# Designing a nanobody against a carboxypeptidase-like regulatory domain

Target, a carboxypeptidase-like regulatory domain-containing protein from Chitinophagaceae: MQNKQLLFVLLILFFSSRGIAQADSRTLTGIVTTEHGTPIEGVSVQIKGKRYFSGSQADGIYYIPVKESDSVLVFRYAGYNTQEVKITGEREYNISLRKKTPQFASSFR

Starting nanobody, numbered sequentially along the chain: QVQLVESGGGLVQAGGSLRLSCAASGFTSSIFLMAWYRQAPGKEREWVAAIKVSSGDTKYADSVKGRFTISRDNAKNTVYLQMNSLKPEDTAVYYCYVVRRGIYWGQGTQVTVSA

Folding the sequences together gives this model.
């Protein structure tokens, strides 16, 4: 009986400590569009150098949690130029993506 | 509270000019992009021109390049479309379009170009 109550108290305190240690994260948001202003669904939004990423929704809006140590967002979509954006102090980052122009294999020249 | 007020449409002969305006109000933070779309009878709405507010960068549909100019007045959140060398195929309802964490459409202004 008391061991179960002690275990519950320890688990609650343990989770509370972990929650406090993660309280420095914040959520960035914005809209991803074409150069015409058309929202793009399914754009990959990733913190540079990390495996975690989010996606833009049907309205082009995305949400991505970041930490103070995170410095660059990377926006990727098939057929569009990848865009990197420095994280400053703002909460909202709105991005337009440019379609790739057909490229001849210049790296082979 | 967001309002888009379009003006400047009308009837003009081919080769003529019109200047459309769209005044945007009620936005509490910076607008990202302003644009014009148009819809001719029986056709889908099509993009005409866009301007990114912070950079001033402009883009145009191929059908209007060299004839139309999009611009803005930073002080008033107003976007303009100067339409020169108008053709009958430019006849449409022209819509103001604003992007800021969401999409906002104007009511449209009719442009009619007679041969």
């Amino acid at each position: 009986m008391q061991n179960k109550q002690l275990l519950f108290v320890l688990l609650i305190l343990f989770f509370s400590s972990r929650g406090i240690a993660q309280a420095d994260s914040r959520t960035l948001t914005g809209i991803v569009t074409t150069e015409h202003g058309t929202p793009i669904e399914g754009v990959s939004v990733q913190i540079k150098g990390k495996r975690y990423f989010s996606g833009s929704q049907a309205d082009g809006i995305y949400y991505i949690p970041v930490k103070e140590s995170d410095s660059v967002l990377v926006f990727r979509y098939a057929g569009y130029n990848t865009q990197e954006v420095k994280i400053t102090g703002e909460r909202e980052y709105n991005i337009s993506l440019r379609k790739k122009t057909p490229q001849f294999a210049s790296s082979f020249r | 509270q967001v309002q888009l007020v379009e003006s400047g449409g009308g009837l003009v002969q081919a080769g003529g000019s019109l200047r459309l305006s769209c005044a945007a109000s009620g936005f509490t933070s910076s607008i990202f992009l302003m644009a014009w779309y148009r819809q001719a009878p029986g056709k889908e709405r099509e993009w005409v021109a866009a301007i990114k507010v912070s950079s001033g960068d402009t883009k145009y549909a191929d059908s209007v390049k060299g004839r139309f100019t999009i611009s803005r007045d930073n002080a008033k959140n107003t976007v303009y479309l100067q339409m020169n060398s108008l053709k009958p195929e430019d006849t449409a309802v022209y819509y103001c379009y604003v992007v800021r964490r969401g999409i906002y459409w104007g009511q449209g202004t009719q442009v009619t170009v007679s041969a």

Every structure and binding effect described here is computed rather than measured.

## Candidate 1

Problem: Which way do the nanobody edits p.Phe32Leu and p.Lys59Ile shift predicted affinity from the baseline, the best design so far?

Solution: Sharply downward, so the starting design remains the baseline. Phe32 in CDR1 lies against target Asn94, Ile95 and Ser96, and Lys59 in CDR2 forms a salt bridge with target Glu35. The variant has no reliable pose. Losing the ring, the charge or both could explain this.

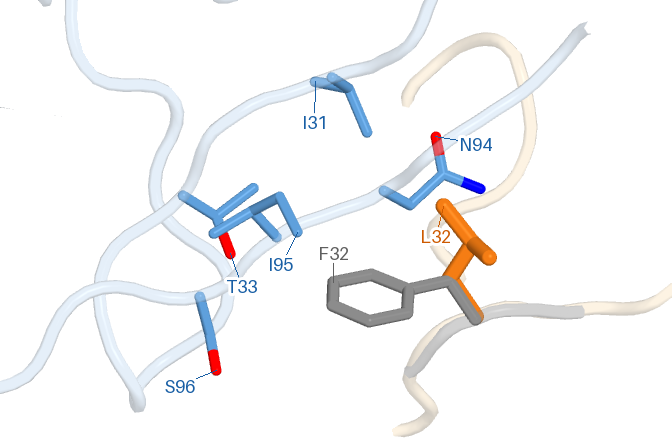
Close-up of p.Phe32Leu on the baseline pose near target Asn94, Ile95 and Ser96, with the old side chain gray, the new one orange and target residues blue. Dashes in these pictures mark polar contacts in a single prediction; the text follows the consensus of the predictions, so the two can differ.

## Candidate 2

Problem: Is the p.Leu33Met variant predicted to bind less well than the baseline?

Solution: Yes, much less well. Leu33 in CDR1 rests on target loop residues His36 and Gly37. Methionine is also hydrophobic, though unbranched and more flexible, yet its placement is uncertain. The contacts do not explain so large a drop.

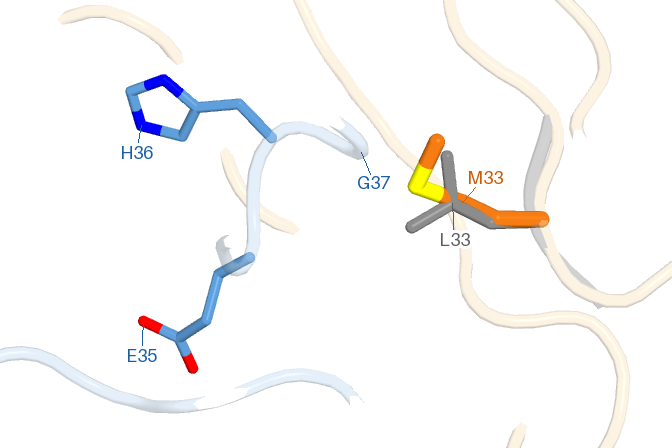
p.Leu33Met on the baseline pose, beside target Glu35, His36 and Gly37.

## Candidate 3

Problem: Would dropping the p.Ile31Lys and p.Leu33Trp variant mean missing a better predicted binder?

Solution: No, predicted binding declines steeply, and no dependable pose emerges. The nanobody's Ile31 in CDR1 has no steady target contact. Tryptophan may crowd the target loop where Leu33 sits, but the added lysine could also contribute.

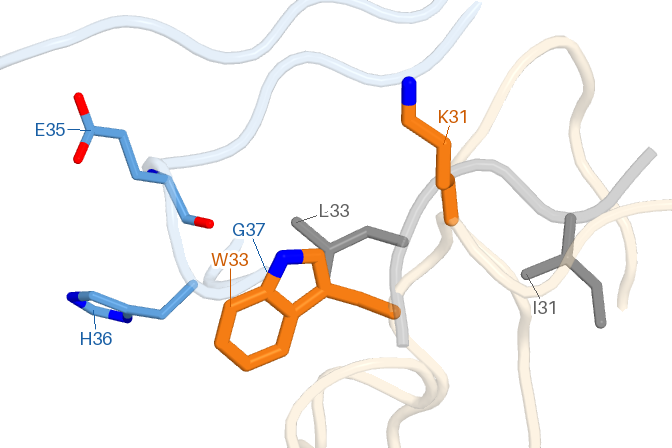
p.Leu33Trp and p.Ile31Lys, with target Glu35, His36 and Gly37.

## Candidate 4

Problem: Does p.Leu33Gln strengthen or weaken the modelled complex?

Solution: It weakens it greatly, leaving the pose unresolved. Glutamine puts a polar amide where leucine meets target His36 and Gly37. Polarity alone cannot be the explanation, since methionine fares badly in this background too.

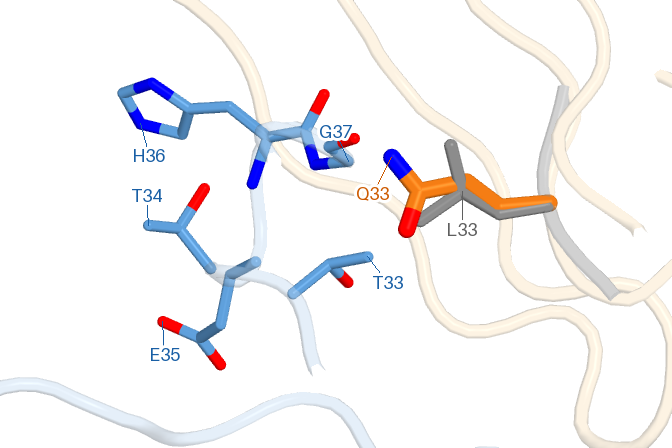
p.Leu33Gln on the baseline pose, beside target residues Thr33 through Gly37.

## Candidate 5

Problem: Do p.Phe32Tyr, p.Tyr97Phe and p.Arg101Gly together improve or worsen predicted binding?

Solution: They worsen it severely, with no convincing pose. In CDR3, Tyr97 hydrogen-bonds to the backbone of target Gly37, while Arg101 bonds to target Tyr63 and leans on Thr29 and Glu92. The edits remove both bonding groups and add a hydroxyl to the Phe32 ring, so the cause cannot be narrowed to one.

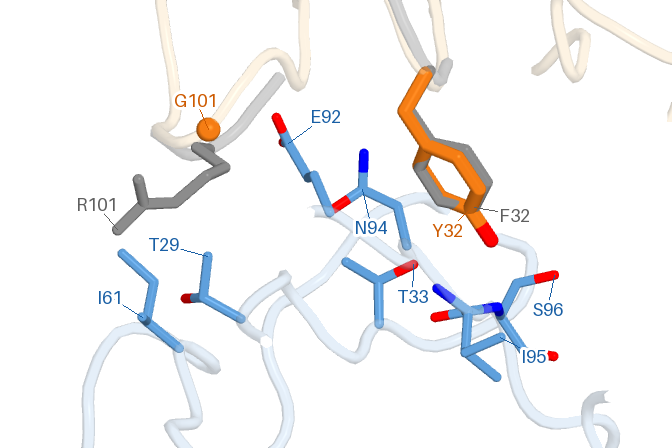
p.Phe32Tyr and p.Arg101Gly on the baseline pose, near target Thr29, Glu92 and Asn94 through Ser96.

## Candidate 6

Problem: The budget covers only predicted improvements. Does p.Leu33Met with p.Tyr97Lys qualify?

Solution: It qualifies; predicted binding rises, and both edits enter the baseline. Met33 touches target Glu35 and Gly37 instead of His36 and Gly37. Lys97 keeps the bond to the Gly37 backbone, although packing on that glycine from positions 97 and 99 disappears. Arg101 gains contact with target Gly30. Since p.Leu33Met alone does poorly, Lys97 makes the difference in this background, perhaps by letting the neighbouring side chains settle differently.

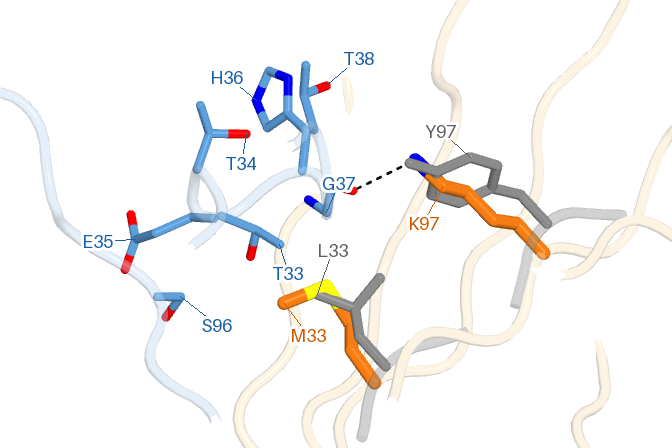
p.Leu33Met and p.Tyr97Lys, with target Glu35, His36 and Gly37.

## Candidate 7

Problem: In which direction do p.Phe32Leu, p.Ala50Leu and p.Arg101Pro move predicted affinity?

Solution: Far downward, and the pose becomes uncertain. Ala50 in CDR2 only grazes target Glu35, so leucine may lack room. Phe32 loses its ring, and proline cannot supply Arg101's hydrogen bonds to target Tyr63 and Glu92. Any of these could be costly.

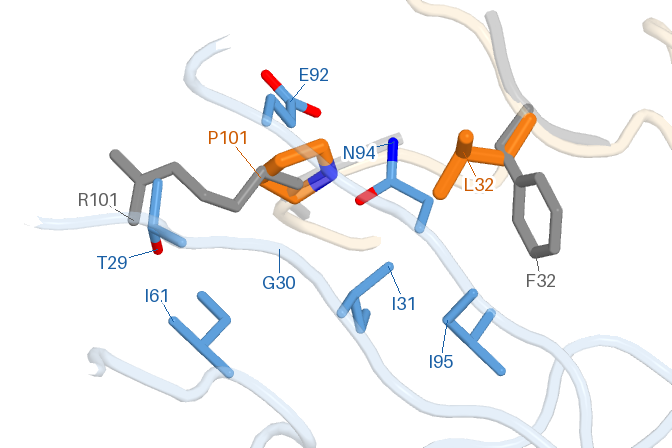
p.Arg101Pro and p.Phe32Leu on the baseline pose, near target Thr29, Ile61, Glu92 and Asn94.

## Candidate 8

Problem: Is a variant with p.Ser29Asn, p.Gly102Pro and p.Ile103Leu expected to bind less well than the baseline?

Solution: Yes, less well, and without a trustworthy pose. Ser29 in CDR1 and Gly102 in CDR3 just brush target Glu92 and Ile31, respectively, while Ile103 sits against target Ile31 and Pro39. Proline may restrict the CDR3 backbone, though its effect is not isolated.

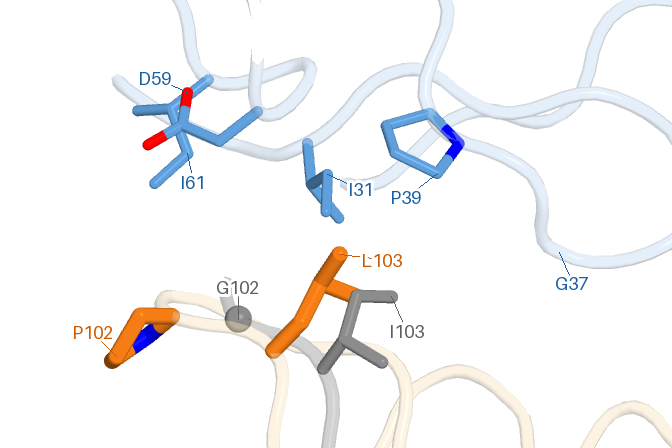
p.Ile103Leu and p.Gly102Pro, with target Ile31, Pro39 and Ile61.

## Candidate 9

Problem: Would skipping the combination of p.Ser54Lys, p.Lys97Tyr and p.Ile103Thr mean missing a better predicted binder?

Solution: Yes, it is predicted to bind better, and all three edits carry forward. Ser54 in CDR2 has no stable contact, whereas Lys54 forms a salt bridge with target Glu90. The restored Tyr97 keeps the backbone bond and, with Val99, again packs against target Gly37. Thr103 retains target Pro39 but gives up Ile31, and Arg101 leaves target Gly30.

The charge pair is a plausible contributor, but the credit is shared. Met33 and Tyr97 now work together, so their poor showing in candidate 2 depends on context.

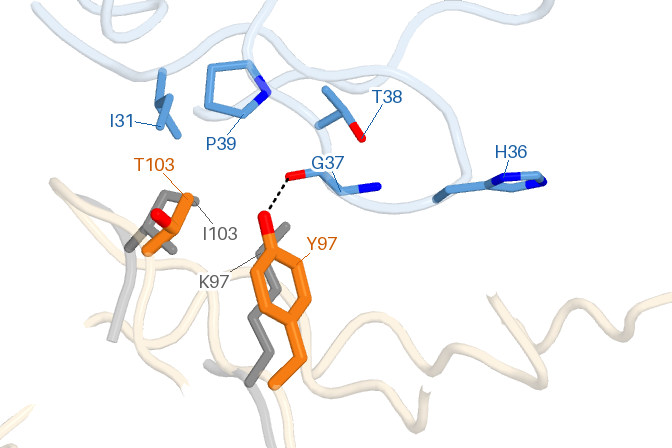
p.Lys97Tyr and p.Ile103Thr, with target Ile31, Gly37 and Pro39.

## Candidate 10

Problem: Does p.Thr103Val make the modelled complex stronger or weaker?

Solution: Weaker, so threonine stays. Valine swaps a hydroxyl for a methyl at this CDR3 position. Both residues touch target Pro39, but Arg101 loses contact with target Ile61. The hydroxyl has no evident target partner, so its benefit may come indirectly, through loop shape or solvation.

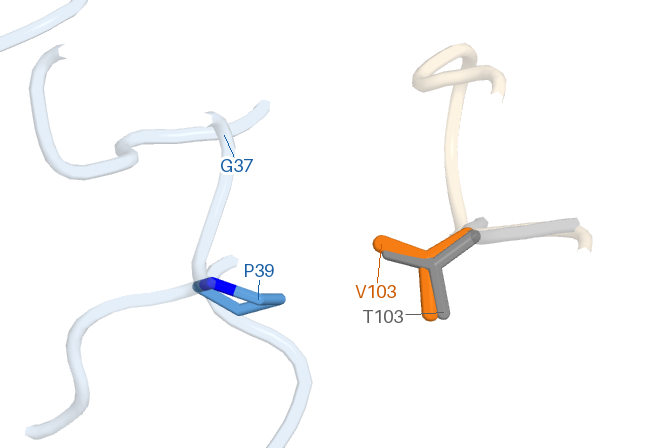
p.Thr103Val, with target Gly37 and Pro39.

## Candidate 11

Problem: Is predicted binding improved or worsened by p.Ala50Leu with p.Lys54Gly?

Solution: It is greatly worsened, with no settled pose. Glycine cannot form Lys54's salt bridge with target Glu90, and leucine again adds bulk near target Glu35. Both variants with Leu50 do badly, so the lost bridge may not be the whole cause.

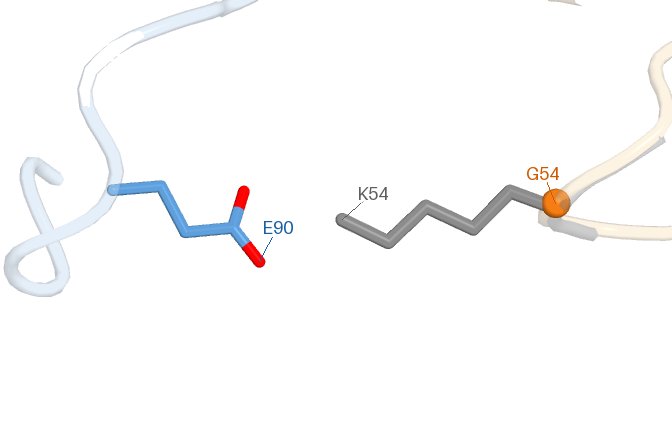
p.Lys54Gly on the baseline pose, beside target Glu90.

## Candidate 12

Problem: If only predicted gains earn a place, does the variant with p.Lys52Arg, p.Tyr97Phe and p.Arg101Trp qualify?

Solution: It does not; predicted binding falls sharply. In CDR2, Arg52 keeps Lys52's hydrogen bond to target Ser96 but loses its salt bridge with Glu35. Phe97 still covers target Gly37 but cannot bond to it. Trp101 packs broadly and bonds to target Glu92, yet forfeits arginine's bonds to Thr29 and Tyr63. Packing seems a poor substitute for these polar contacts.

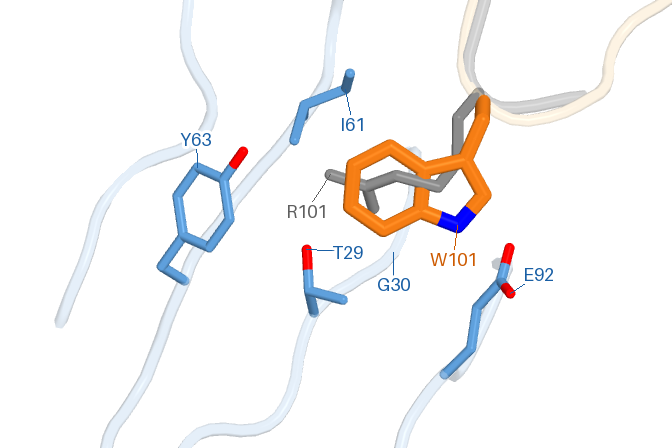
p.Arg101Trp, with target Thr29, Ile61, Tyr63 and Glu92.

## Candidate 13

Problem: Which way does predicted affinity move with p.Phe32Tyr and p.Arg101Lys?

Solution: Steeply downward, and the variant cannot be placed reliably. Lysine preserves charge but lacks the guanidinium group, which may be needed to link target Thr29 and Tyr63. Alternatively, tyrosine's hydroxyl may fit poorly where Phe32 meets target Asn94 through Ser96.

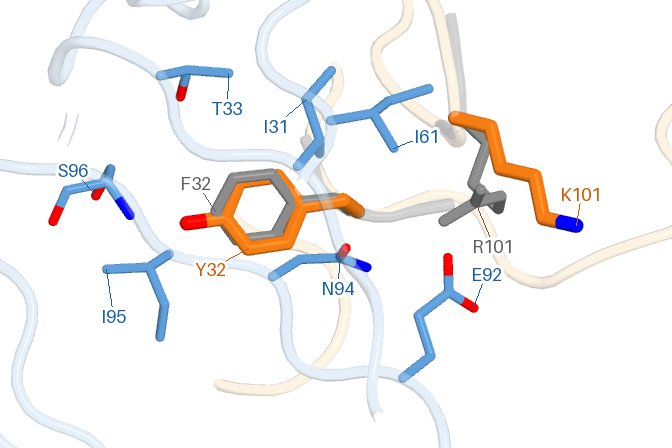
p.Phe32Tyr and p.Arg101Lys on the baseline pose, near target Ile61, Glu92 and Asn94 through Ser96.

## Candidate 14

Problem: Is the p.Arg100Gly variant predicted to bind less well than the baseline?

Solution: No, it is predicted to bind better and becomes the baseline. This CDR3 position hardly touches target Ile31 before or after, so the contact changes lie elsewhere. Ser30 in CDR1 gains a hydrogen bond to target Glu92 as Arg101 stops packing there, and Lys59 takes over the salt bridge to target Glu35 from Lys52. Glycine may free the loop to seat the nanobody more favourably.

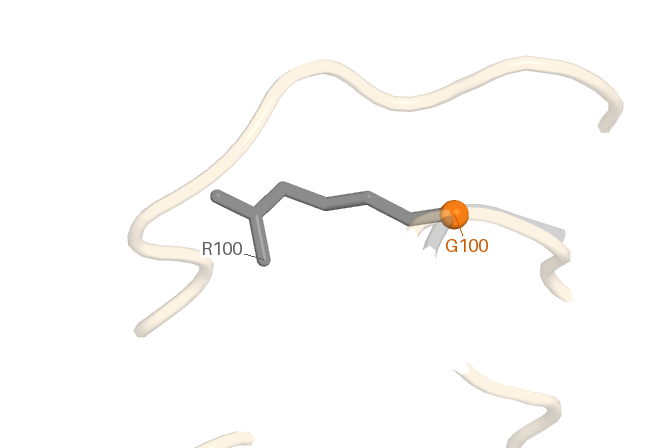
p.Arg100Gly, with no target residue close enough to be drawn.

## Candidate 15

Problem: Would leaving out p.Lys52Glu with p.Arg101Phe mean missing a better predicted binder?

Solution: No, predicted binding declines heavily. Glu52 still bonds to target Ser96, but its negative charge may be unwelcome near target Glu35. Phe101 rests on target Thr29 and Ile61 without arginine's bonds to Thr29 and Tyr63. This echoes candidate 12, though both variants also alter position 52.

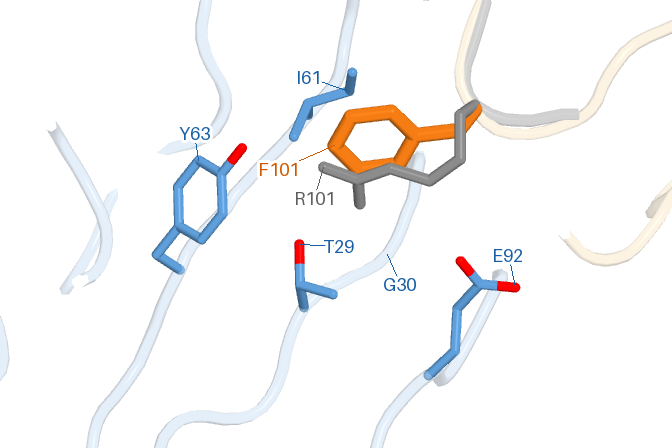
p.Arg101Phe, with target Thr29, Ile61 and Tyr63.

## Candidate 16

Problem: Do p.Lys59Arg, p.Gly100Leu and p.Thr103Tyr strengthen or weaken the modelled complex?

Solution: They weaken it. Arg59 keeps the bridge to target Glu35 but approaches the like-charged target Arg98. Leu100 scarcely touches the target, while Tyr103 reaches target Asp59 as well as Pro39. Met33 and Arg101 gain packing, but Ser30 loses its bond to target Glu92. Repulsion and the lost bond may outweigh the extra contact.

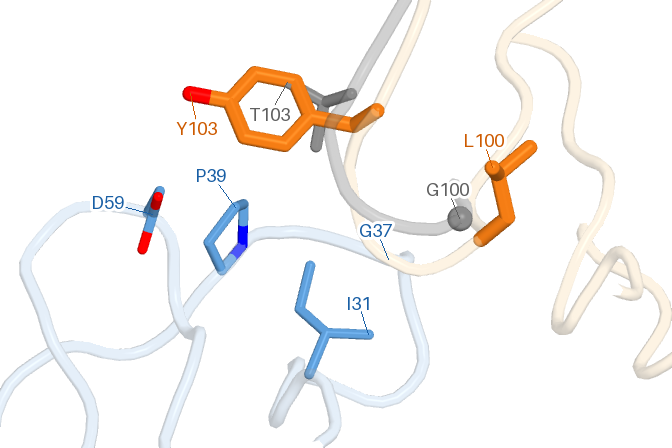
p.Thr103Tyr and p.Gly100Leu, with target Ile31, Pro39 and Asp59.

## Candidate 17

Problem: Do p.Ser30Gly, p.Phe32Glu and p.Arg101His improve or worsen predicted binding?

Solution: They worsen it greatly, and no credible pose results. Glycine removes the Ser30 hydroxyl near target Glu92, glutamate puts charge where Phe32's ring sits, and histidine may be too short to reach target Thr29 and Tyr63. Their separate effects are unknown.

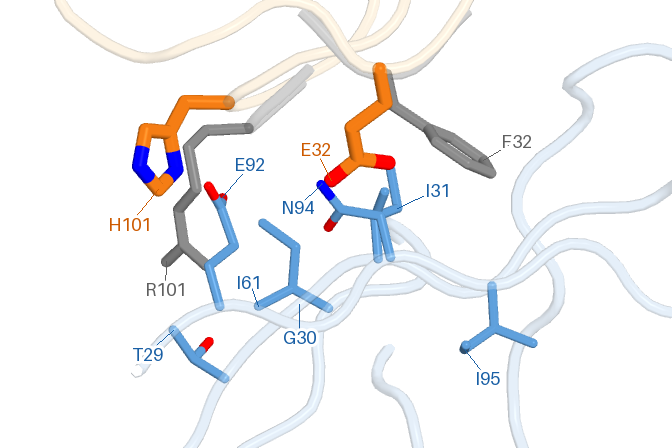
p.Phe32Glu and p.Arg101His on the baseline pose, near target Thr29, Ile61, Glu92 and Asn94.

## The resulting design

Candidate 14 is the best overall, with a confidently modelled interface and far better predicted binding than the start. It carries p.Leu33Met, p.Ser54Lys, p.Arg100Gly and p.Ile103Thr, with position 97 back to tyrosine.

Its sequence: QVQLVESGGGLVQAGGSLRLSCAASGFTSSIFMMAWYRQAPGKEREWVAAIKVKSGDTKYADSVKGRFTISRDNAKNTVYLQMNSLKPEDTAVYYCYVVGRGTYWGQGTQVTVSA

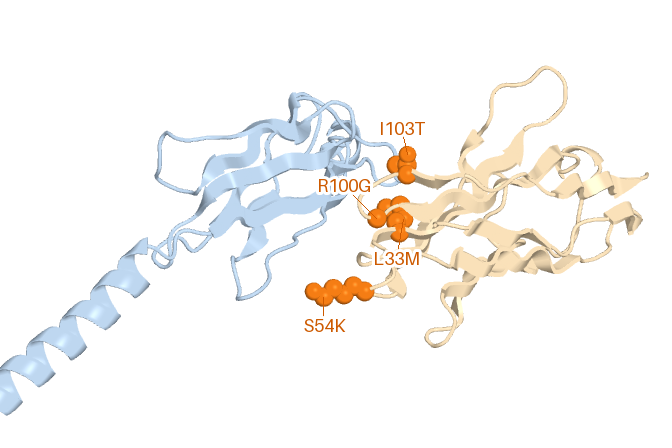
The final complex, with the target pale blue, the nanobody pale orange and side chains that differ from the start as orange spheres.

## What this target wants

The predictions favour a binder that grips the target's Glu35 to Pro39 loop. The nanobody's framework Tyr37 bonds to the backbone of target His36, and Trp47 rests on that histidine. Met33 and Val99 cover target Gly37, whose backbone takes a hydrogen bond from position 97, either tyrosine or lysine. Position 33 is sensitive to its neighbours, and threonine is preferred to valine at 103.

On the target's strands, the predictions favour the Phe32 ring against Asn94 through Ser96, and Arg101 bonding to Thr29 and Tyr63. Every variant replacing either does much worse, though always alongside other edits. Polar partners complete the interface: Lys54 for target Glu90, Lys59 for Glu35, Lys52 for Ser96 and Ser30 for Glu92. Glycine is favoured at 100, despite making almost no contact.

The predictions argue against trading these hydrogen bonds and salt bridges for extra packing. More tentatively, they disfavour bulk at 50, proline in CDR3 and an arginine close to target Arg98.